Designing a minibinder against a Hyphomicrobium cupin domain

The site on this cupin type-1 domain-containing protein from Hyphomicrobium was built mostly from loops, with polar and nonpolar groups side by side. A binder had to cover greasy surface without stranding polar atoms that would otherwise hydrogen-bond to water. All structures and binding outcomes below came from computation, and none was measured.

Target sequence: MKPMLAALAFMAITCPVFAHGTADGAKELNPSDIVFRDDPAFPNGGQTALIHGDPDKPGLFILRIKFPPNYIVPPHTHPGFETVTVLSGAMGSGMGEKTDLTKGKMLEAGGILALPANHAHYVWTTDQETIIQVAAIGPFDLIYINPDDDPRKKAIKK

Starting binder, 92 residues: GVKKLNQDATLPLPKDMSEKDLKKVLGRVIMIIRHDLGLRDPKDKLDVLVKESSYDKDKGILTMKLFVRLKQPGKKDTDYDVDVIVRREKNN

The two are predicted to dock like this:
Amino acid sequence: MKPMLAALAFMAITCPVFAHGTADGAKELNPSDIVFRDDPAFPNGGQTALIHGDPDKPGLFILRIKFPPNYIVPPHTHPGFETVTVLSGAMGSGMGEKTDLTKGKMLEAGGILALPANHAHYVWTTDQETIIQVAAIGPFDLIYINPDDDPRKKAIKK
Amino acid sequence: GVKKLNQDATLPLPKDMSEKDLKKVLGRVIMIIRHDLGLRDPKDKLDVLVKESSYDKDKGILTMKLFVRLKQPGKKDTDYDVDVIVRREKNN
Repeated sequence: MKPMLAALAFMAITCPVFAHGTADGAKELNPSDIVFRDDPAFPNGGQTALIHGDPDKPGLFILRIKFPPNYIVPPHTHPGFETVTVLSGAMGSGMGEKTDLTKGKMLEAGGILALPANHAHYVWTTDQETIIQVAAIGPFDLIYINPDDDPRKKAIKK
Repeated sequence: GVKKLNQDATLPLPKDMSEKDLKKVLGRVIMIIRHDLGLRDPKDKLDVLVKESSYDKDKGILTMKLFVRLKQPGKKDTDYDVDVIVRREKNN
């Protein structure tokens, strides 16, 4: 029994919040609890982990994306406002409908990209595995400017 | 057979180039090379040796000579000698 828990029990006694389900649906995750999976919407090697919500439905979702080193997501748009935080590594971010790696900005860990709906952009990595977090309002999609860049269409050909 | 490539880019370059700064520029140059070669699969690897580098900080011109080995699964390696010129972006 830990004496510090007695002080926290005082706060729990004074709070009827248990009846409103504030503990229901809450998530407390460390990075080691998060499982990344291959995602067919990204070029080969891109992985995602859905933290909260559903990007195909209205409402807040939180998604983590893991990019390998030496990786490019070609020019694309999203139907909604996108917020991106770089959690580890570094991510290049460029604007427009054609990839130009001499343009844009390299975002380091802690860096932020906030992007209006339908704004064409591309992202890349250099020598580091990079993890980002997307928080946005669904419905959300990754709409490639050049349809031939969409891996979901190339999967049918293979 | 070693193939020849030339790369010319305009990038943000600092007035004083640290070793860390040079590694960042090199990482970006390598991605430019990958893109120009049409390499989109992360399984395609570039091994890079910097044979020479020189930075004229007053003119903002970085020159490098690279040896680059492209390794693709199931294919014979391709070797390149790459001459690189990077000029400082004028809007800094």

Trial 1. The binder mutations p.Thr10Asn in the first strand, p.Arg28Glu and p.Met31Ser in the first helix, and p.Arg40Pro in a loop were made together. The starting design could not be placed reliably on the target, so the old residues had no assignable contacts. Predicted affinity fell, and the start remained the best design so far. The variant had no reliable placement either, leaving no contacts to explain the result.

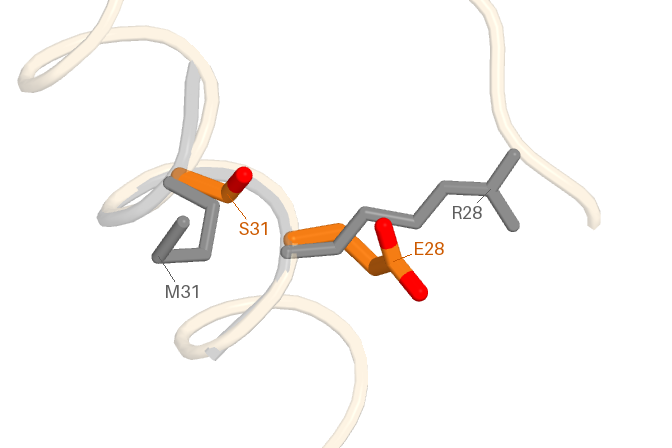
Mutations p.Arg28Glu and p.Met31Ser with the old binder overlaid on the new pose, old side chains gray and new ones orange; target residues, blue in close-ups, are too distant to appear. Dashes in these pictures mark polar contacts in a single prediction; the description keeps to bonds found in a majority of the models.

Trial 2. Again from the unplaced start, p.Thr10Ser and p.Leu11Ile were combined with p.Arg28Phe and the loop mutation p.Lys43Trp. This variant came out behind in the prediction and was dropped. The added aromatic side chains produced no dependable pose, and the cause of the loss stayed unclear.

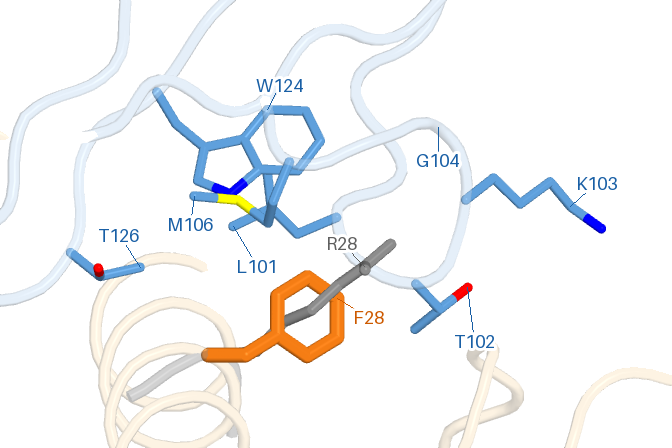
Mutation p.Arg28Phe with target Leu101 to Gly104, Met106 and Trp124.

Trial 3. A single mutation, p.Pro42Val, replaced a loop proline that had no assignable contacts. The result was a predicted gain, and valine was carried forward. The binder now had a defined pose, with Val42 against target Tyr71. Valine's branched hydrocarbon probably suited the aromatic ring, and removing proline may also have let the loop settle differently.

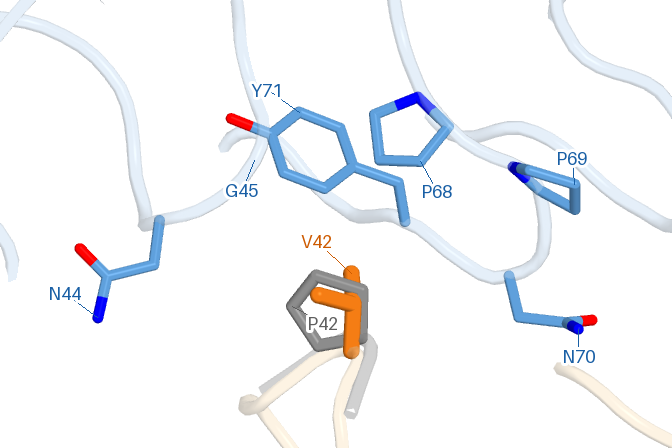
Mutation p.Pro42Val with target Asn44, Gly45 and Pro68 to Tyr71.

Trial 4. Next came p.His35Tyr and p.Arg40Lys. In the binder's first helix, His35 had rested on target Thr99 and Leu101, while Arg40 had formed a salt bridge with target Asp149. Predicted affinity rose, and both mutations were kept. Tyr35 held the histidine's contacts and also reached Ile72, whereas Lys40 had no steady partner. The larger ring plausibly covered enough nonpolar surface to outweigh the lost salt bridge, although neither mutation was tested alone.

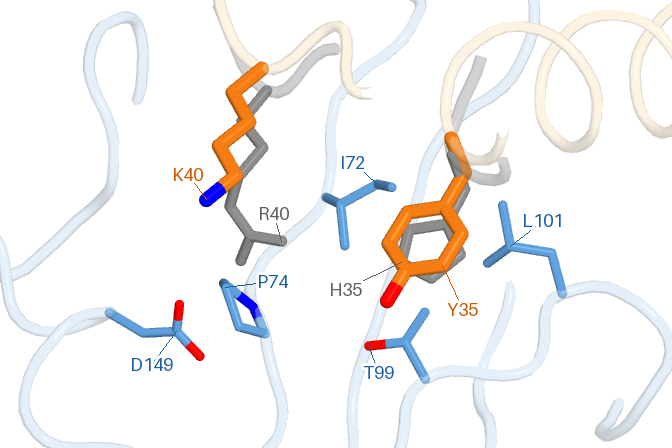
Mutations p.His35Tyr and p.Arg40Lys with target Ile72, Pro74, Thr99, Leu101 and Asp149.

Trial 5. The mutation p.Met31Gln changed a helix residue that had lain against target Asn70, Ile72 and Thr126. The variant was predicted to bind far more weakly than the best design so far and was discarded. It no longer had a reliable pose. Glutamine is close to methionine in length, so the likely problem was placing a polar amide where a nonpolar side chain had covered Ile72.

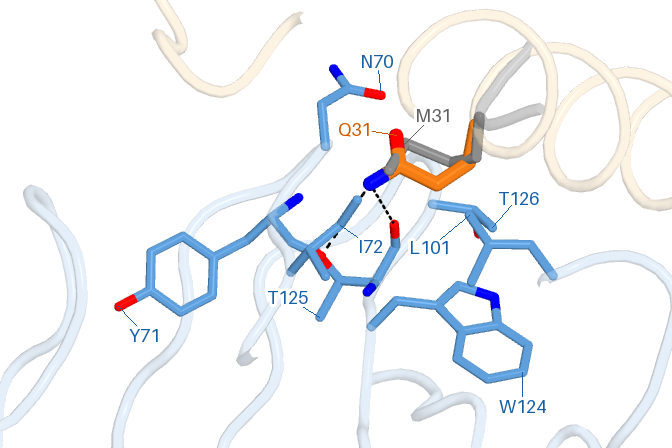
Mutation p.Met31Gln with target Asn70 to Ile72, Leu101 and Trp124 to Thr126.

Trial 6. Here p.Lys23Val was paired with p.Val42Arg. Helix residue Lys23 had only grazed target Asp127, and Val42 had sat on target Pro68 and Tyr71. A large predicted loss followed, and neither was kept. The binder's position became uncertain. A long, charged arginine may have been a poor match for those two rings, though the change at position 23 could have contributed.

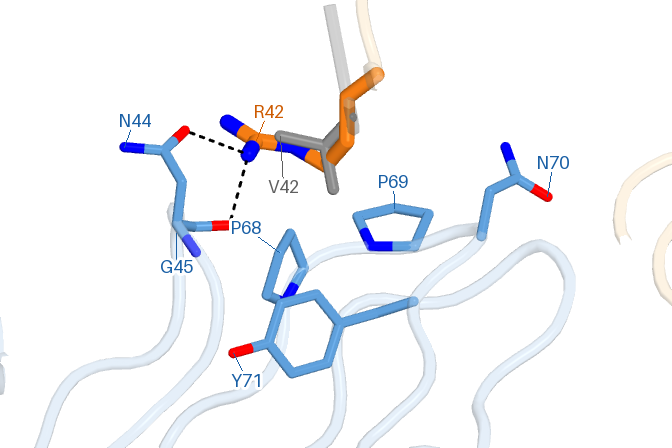
Mutation p.Val42Arg with target Asn44, Gly45 and Pro68 to Tyr71.

Trial 7. Four mutations altered the binder's first helix: p.Gly27Tyr, p.Arg28Trp, p.Met31Lys and p.Tyr35Ala. Gly27 had brushed target Thr126, and Arg28 had hydrogen-bonded to the backbone of target Leu101 and Lys103. Met31 had contacted Asn70, Ile72 and Thr126, and Tyr35 had covered Ile72, Thr99 and Leu101. Predicted affinity fell steeply, and the set was rejected. No trustworthy pose remained. Lost hydrogen bonds, a charge beside Ile72, a missing ring and extra bulk were all possible causes.

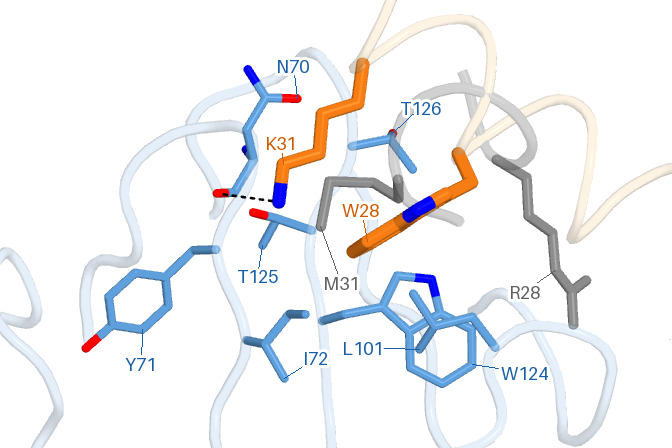
Mutations p.Arg28Trp and p.Met31Lys with target Asn70 to Ile72, Leu101 and Trp124 to Thr126.

Trial 8. The pair p.Lys23Arg and p.Arg28Gln replaced the lysine that skimmed target Asp127 and the arginine bonded to the backbone of target Leu101 and Lys103. It came out far behind in the prediction and was set aside. Arg23 still just reached Asp127. Gln28 kept the Leu101 bond and both hydrogen-bonded to and leaned on Trp124, but lost Lys103. Elsewhere, binder Ala9 met target Thr102 and Val42 left Tyr71. The new contacts apparently could not replace arginine's grip on the loop backbone.

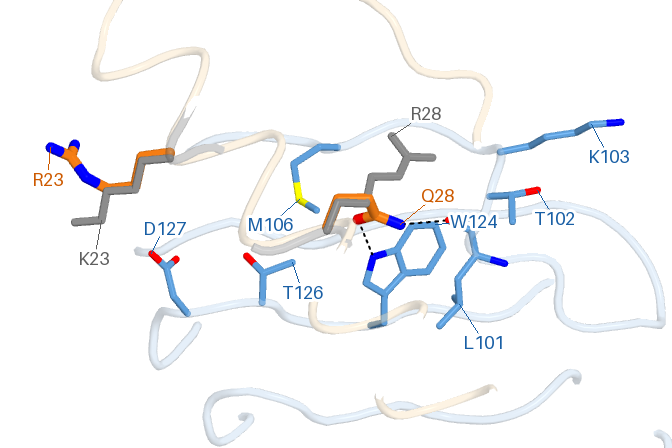
Mutations p.Arg28Gln and p.Lys23Arg with target Leu101 to Lys103, Met106, Trp124, Thr126 and Asp127.

Trial 9. In p.Gly27Leu and p.Tyr35Arg, the old glycine had lain at the edge of target Thr126, and the tyrosine on target Ile72, Thr99 and Leu101. There was a heavy predicted loss, so the best design so far stood. The variant could not be placed with confidence. Arginine probably suited this largely nonpolar patch less well than a ring, and leucine may have crowded the space at position 27.

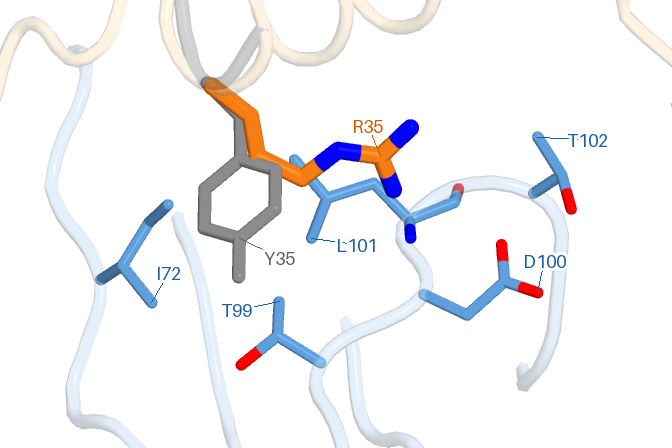
Mutation p.Tyr35Arg, overlaid on the earlier design's pose, with target Ile72 and Thr99 to Thr102.

Trial 10. The strand mutations p.Gln7Phe and p.Val68Met came with p.Lys20Arg and p.Leu22Phe in the first helix. None of the four old binder residues had touched the target steadily. The variant was predicted to bind more tightly and became the best design so far. Only Arg20 of the new residues made contact, a salt bridge with target Glu108. Binder Arg28 also gained Met106, while Met31 lost Thr126 and Val42 lost Tyr71. The salt bridge may have helped, but the other three mutations could have acted through the binder's own fold.

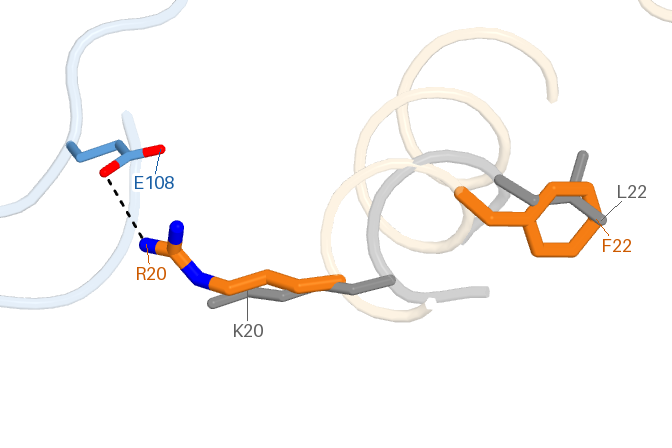
Mutations p.Lys20Arg and p.Leu22Phe with target Glu108.

Trial 11. Then p.Arg20Tyr and p.Met31Gly were tried. Arg20 had paired with target Glu108, and Met31 had nestled among target Asn70, Tyr71, Ile72 and Leu101. Predicted affinity fell sharply, and both were dropped. The pose was no longer dependable. Tyrosine cannot form the salt bridge, and glycine offers no side chain and tends to destabilize helices, so either could have been responsible.

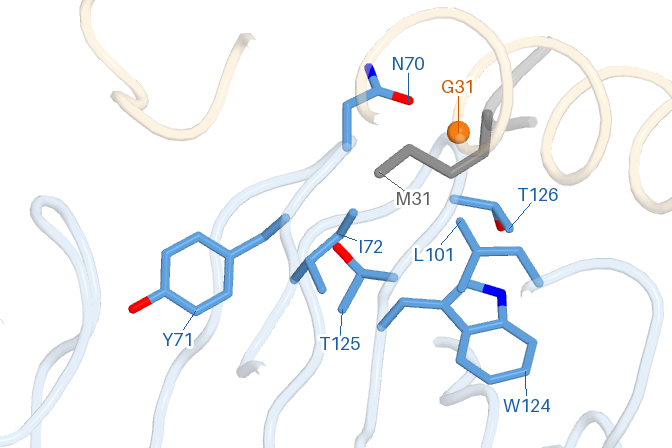
Mutation p.Met31Gly with target Asn70 to Ile72, Leu101 and Trp124 to Thr126.

Trial 12. The mutations p.Ala9Leu and p.Val42Ile changed a strand residue that had grazed target Thr102 and the loop residue resting on target Pro68. The pair came out ahead in the prediction and was carried forward. Leu9 still made only slight contact with Thr102, Ile42 stayed on Pro68, and binder Met31 regained Thr126. The larger hydrocarbons may have improved the fit, but these nearly unchanged contacts did not reveal which mattered.

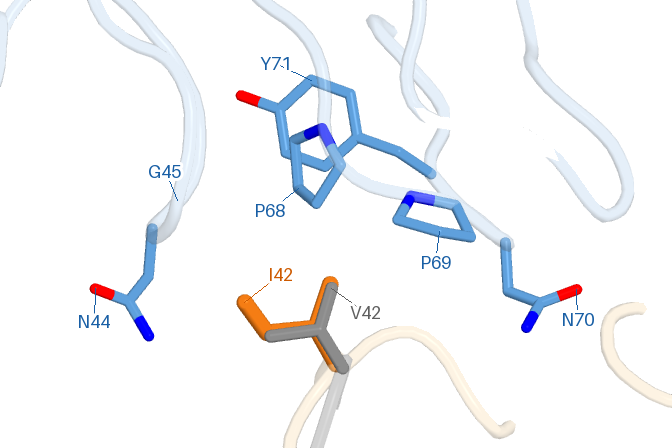
Mutation p.Val42Ile with target Asn44, Gly45 and Pro68 to Tyr71.

Trial 13. With p.Leu11Phe came p.Arg28His. Binder Leu11 had leaned on target Thr102. Arg28 by now hydrogen-bonded to the backbone of target Leu101, Thr102, Lys103 and Gly104 and lay against Met106. The variant was predicted to bind much more weakly and was rejected. Phe11 kept Thr102, but His28 retained only the Leu101 bond, and Met31 lost Thr126. Histidine probably lacked the reach and the array of hydrogen-bond donors to hold this loop.

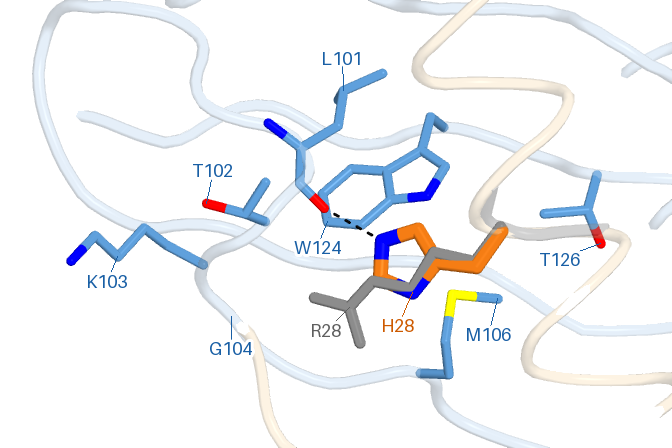
Mutation p.Arg28His with target Leu101 to Gly104, Met106 and Trp124.

Trial 14. The same binder positions received p.Leu11Gly and p.Arg28Met, replacing the leucine on target Thr102 and the arginine on the loop backbone and Met106. The outcome was a large predicted loss, and neither was retained. Gly11 had no steady contact, and Met28 touched Met106 without hydrogen bonding. A long side chain alone seemed insufficient at position 28, though losing the leucine may also have cost something.

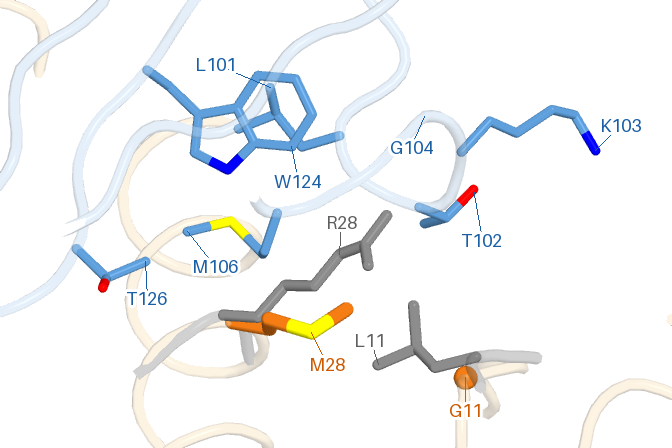
Mutations p.Arg28Met and p.Leu11Gly with target Leu101 to Gly104, Met106 and Trp124.

Trial 15. Two helix mutations, p.Lys24Arg and p.Met31Phe, were combined. Lys24 had formed a salt bridge with target Glu108, and Met31 had fitted against target Asn70, Ile72, Leu101, Trp124 and Thr126. Predicted affinity fell a long way, leaving the best design so far unchanged. Arg24 kept the salt bridge and also lay against Glu108. Phe31 traded Thr126 for Tyr71, and binder Ile32 lost Thr102. The rigid ring may have displaced the helix where flexible methionine had adapted, although its effect was not isolated.

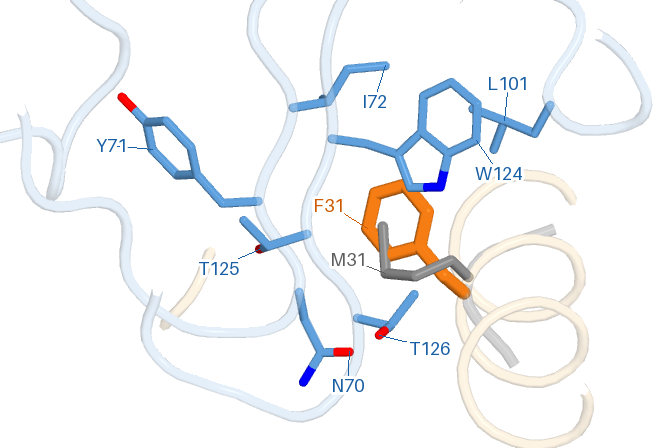
Mutation p.Met31Phe with target Asn70 to Ile72, Leu101 and Trp124 to Thr126.

Trial 16. The mutations p.Ile32Asp and p.Lys40Gly replaced a helix residue seated on target Leu101 and Thr102 and a loop residue that hardly reached target Asp149. This design finished far behind in the prediction and was discarded. It lacked a reliable pose. Burying a carboxylate against leucine was a likely penalty, and glycine may also have loosened the binder's loop.

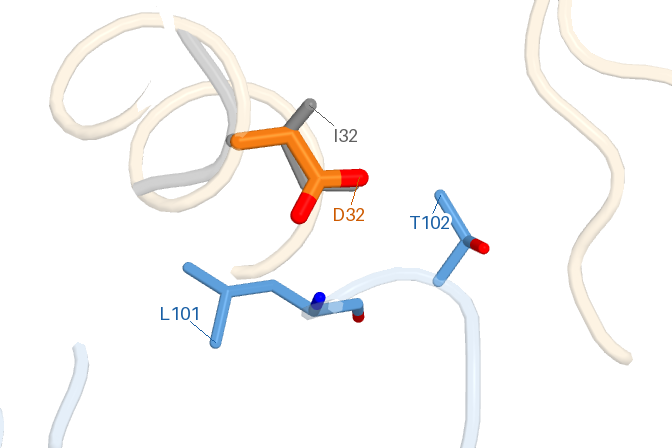
Mutation p.Ile32Asp, overlaid on the earlier design's pose, with target Leu101 and Thr102.

Trial 17. In p.Arg28Lys and p.Ile32Phe, the arginine had held the target backbone from Leu101 to Gly104 and touched Met106, while the isoleucine had covered Leu101 and Thr102. A steep predicted loss resulted, and the pair was dropped. No well-defined pose was found. Lysine kept the charge but probably could not reproduce arginine's spread of hydrogen bonds, and phenylalanine may have been too bulky beside it.

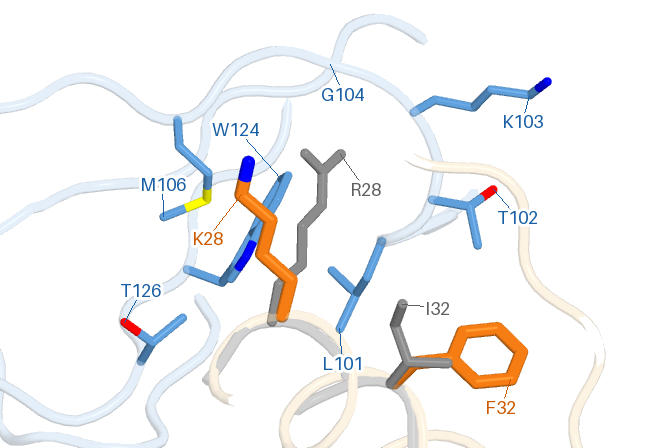
Mutations p.Arg28Lys and p.Ile32Phe, overlaid on the earlier design's pose, with target Leu101 to Gly104, Met106 and Trp124.

The best design overall came from trial 12. It carried p.Gln7Phe, p.Ala9Leu, p.Lys20Arg, p.Leu22Phe, p.His35Tyr, p.Arg40Lys, p.Pro42Ile and p.Val68Met. It was predicted to bind far more tightly than the start, with a confidently modelled interface.

Final binder: GVKKLNFDLTLPLPKDMSERDFKKVLGRVIMIIRYDLGLKDIKDKLDVLVKESSYDKDKGILTMKLFMRLKQPGKKDTDYDVDVIVRREKNN

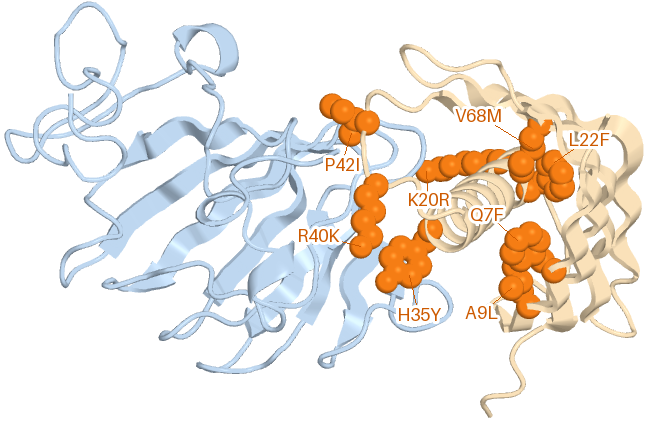
The final complex, with the target pale blue, the binder pale orange and side chains that differ from the start as orange spheres.

The predictions favored a binder whose first helix carried most of the interface. They preferred arginine at position 28, hydrogen-bonded to the target backbone from Leu101 to Gly104; every replacement came out behind, though always alongside other mutations. They also favored flexible, nonpolar methionine at 31 against target Ile72, Leu101 and Trp124, isoleucine at 32 on Leu101 and Thr102, and tyrosine at 35 over Ile72, Thr99 and Leu101. At the margins, binder Lys24 paired with target Glu108, Leu11 lay on Thr102, Arg34 on Asn70, and a branched hydrocarbon at 42 on Pro68. The Arg20 salt bridge was not among the final contacts, and the one to Asp149 appeared dispensable.

The clearest thing to avoid was a polar amide at binder position 31. With less certainty, because the mutations came in groups, the predictions also disfavored charge at 31, 32, 35 or 42, very small residues at 31 or 35, phenylalanine at 31 or 32, and bulk at 27.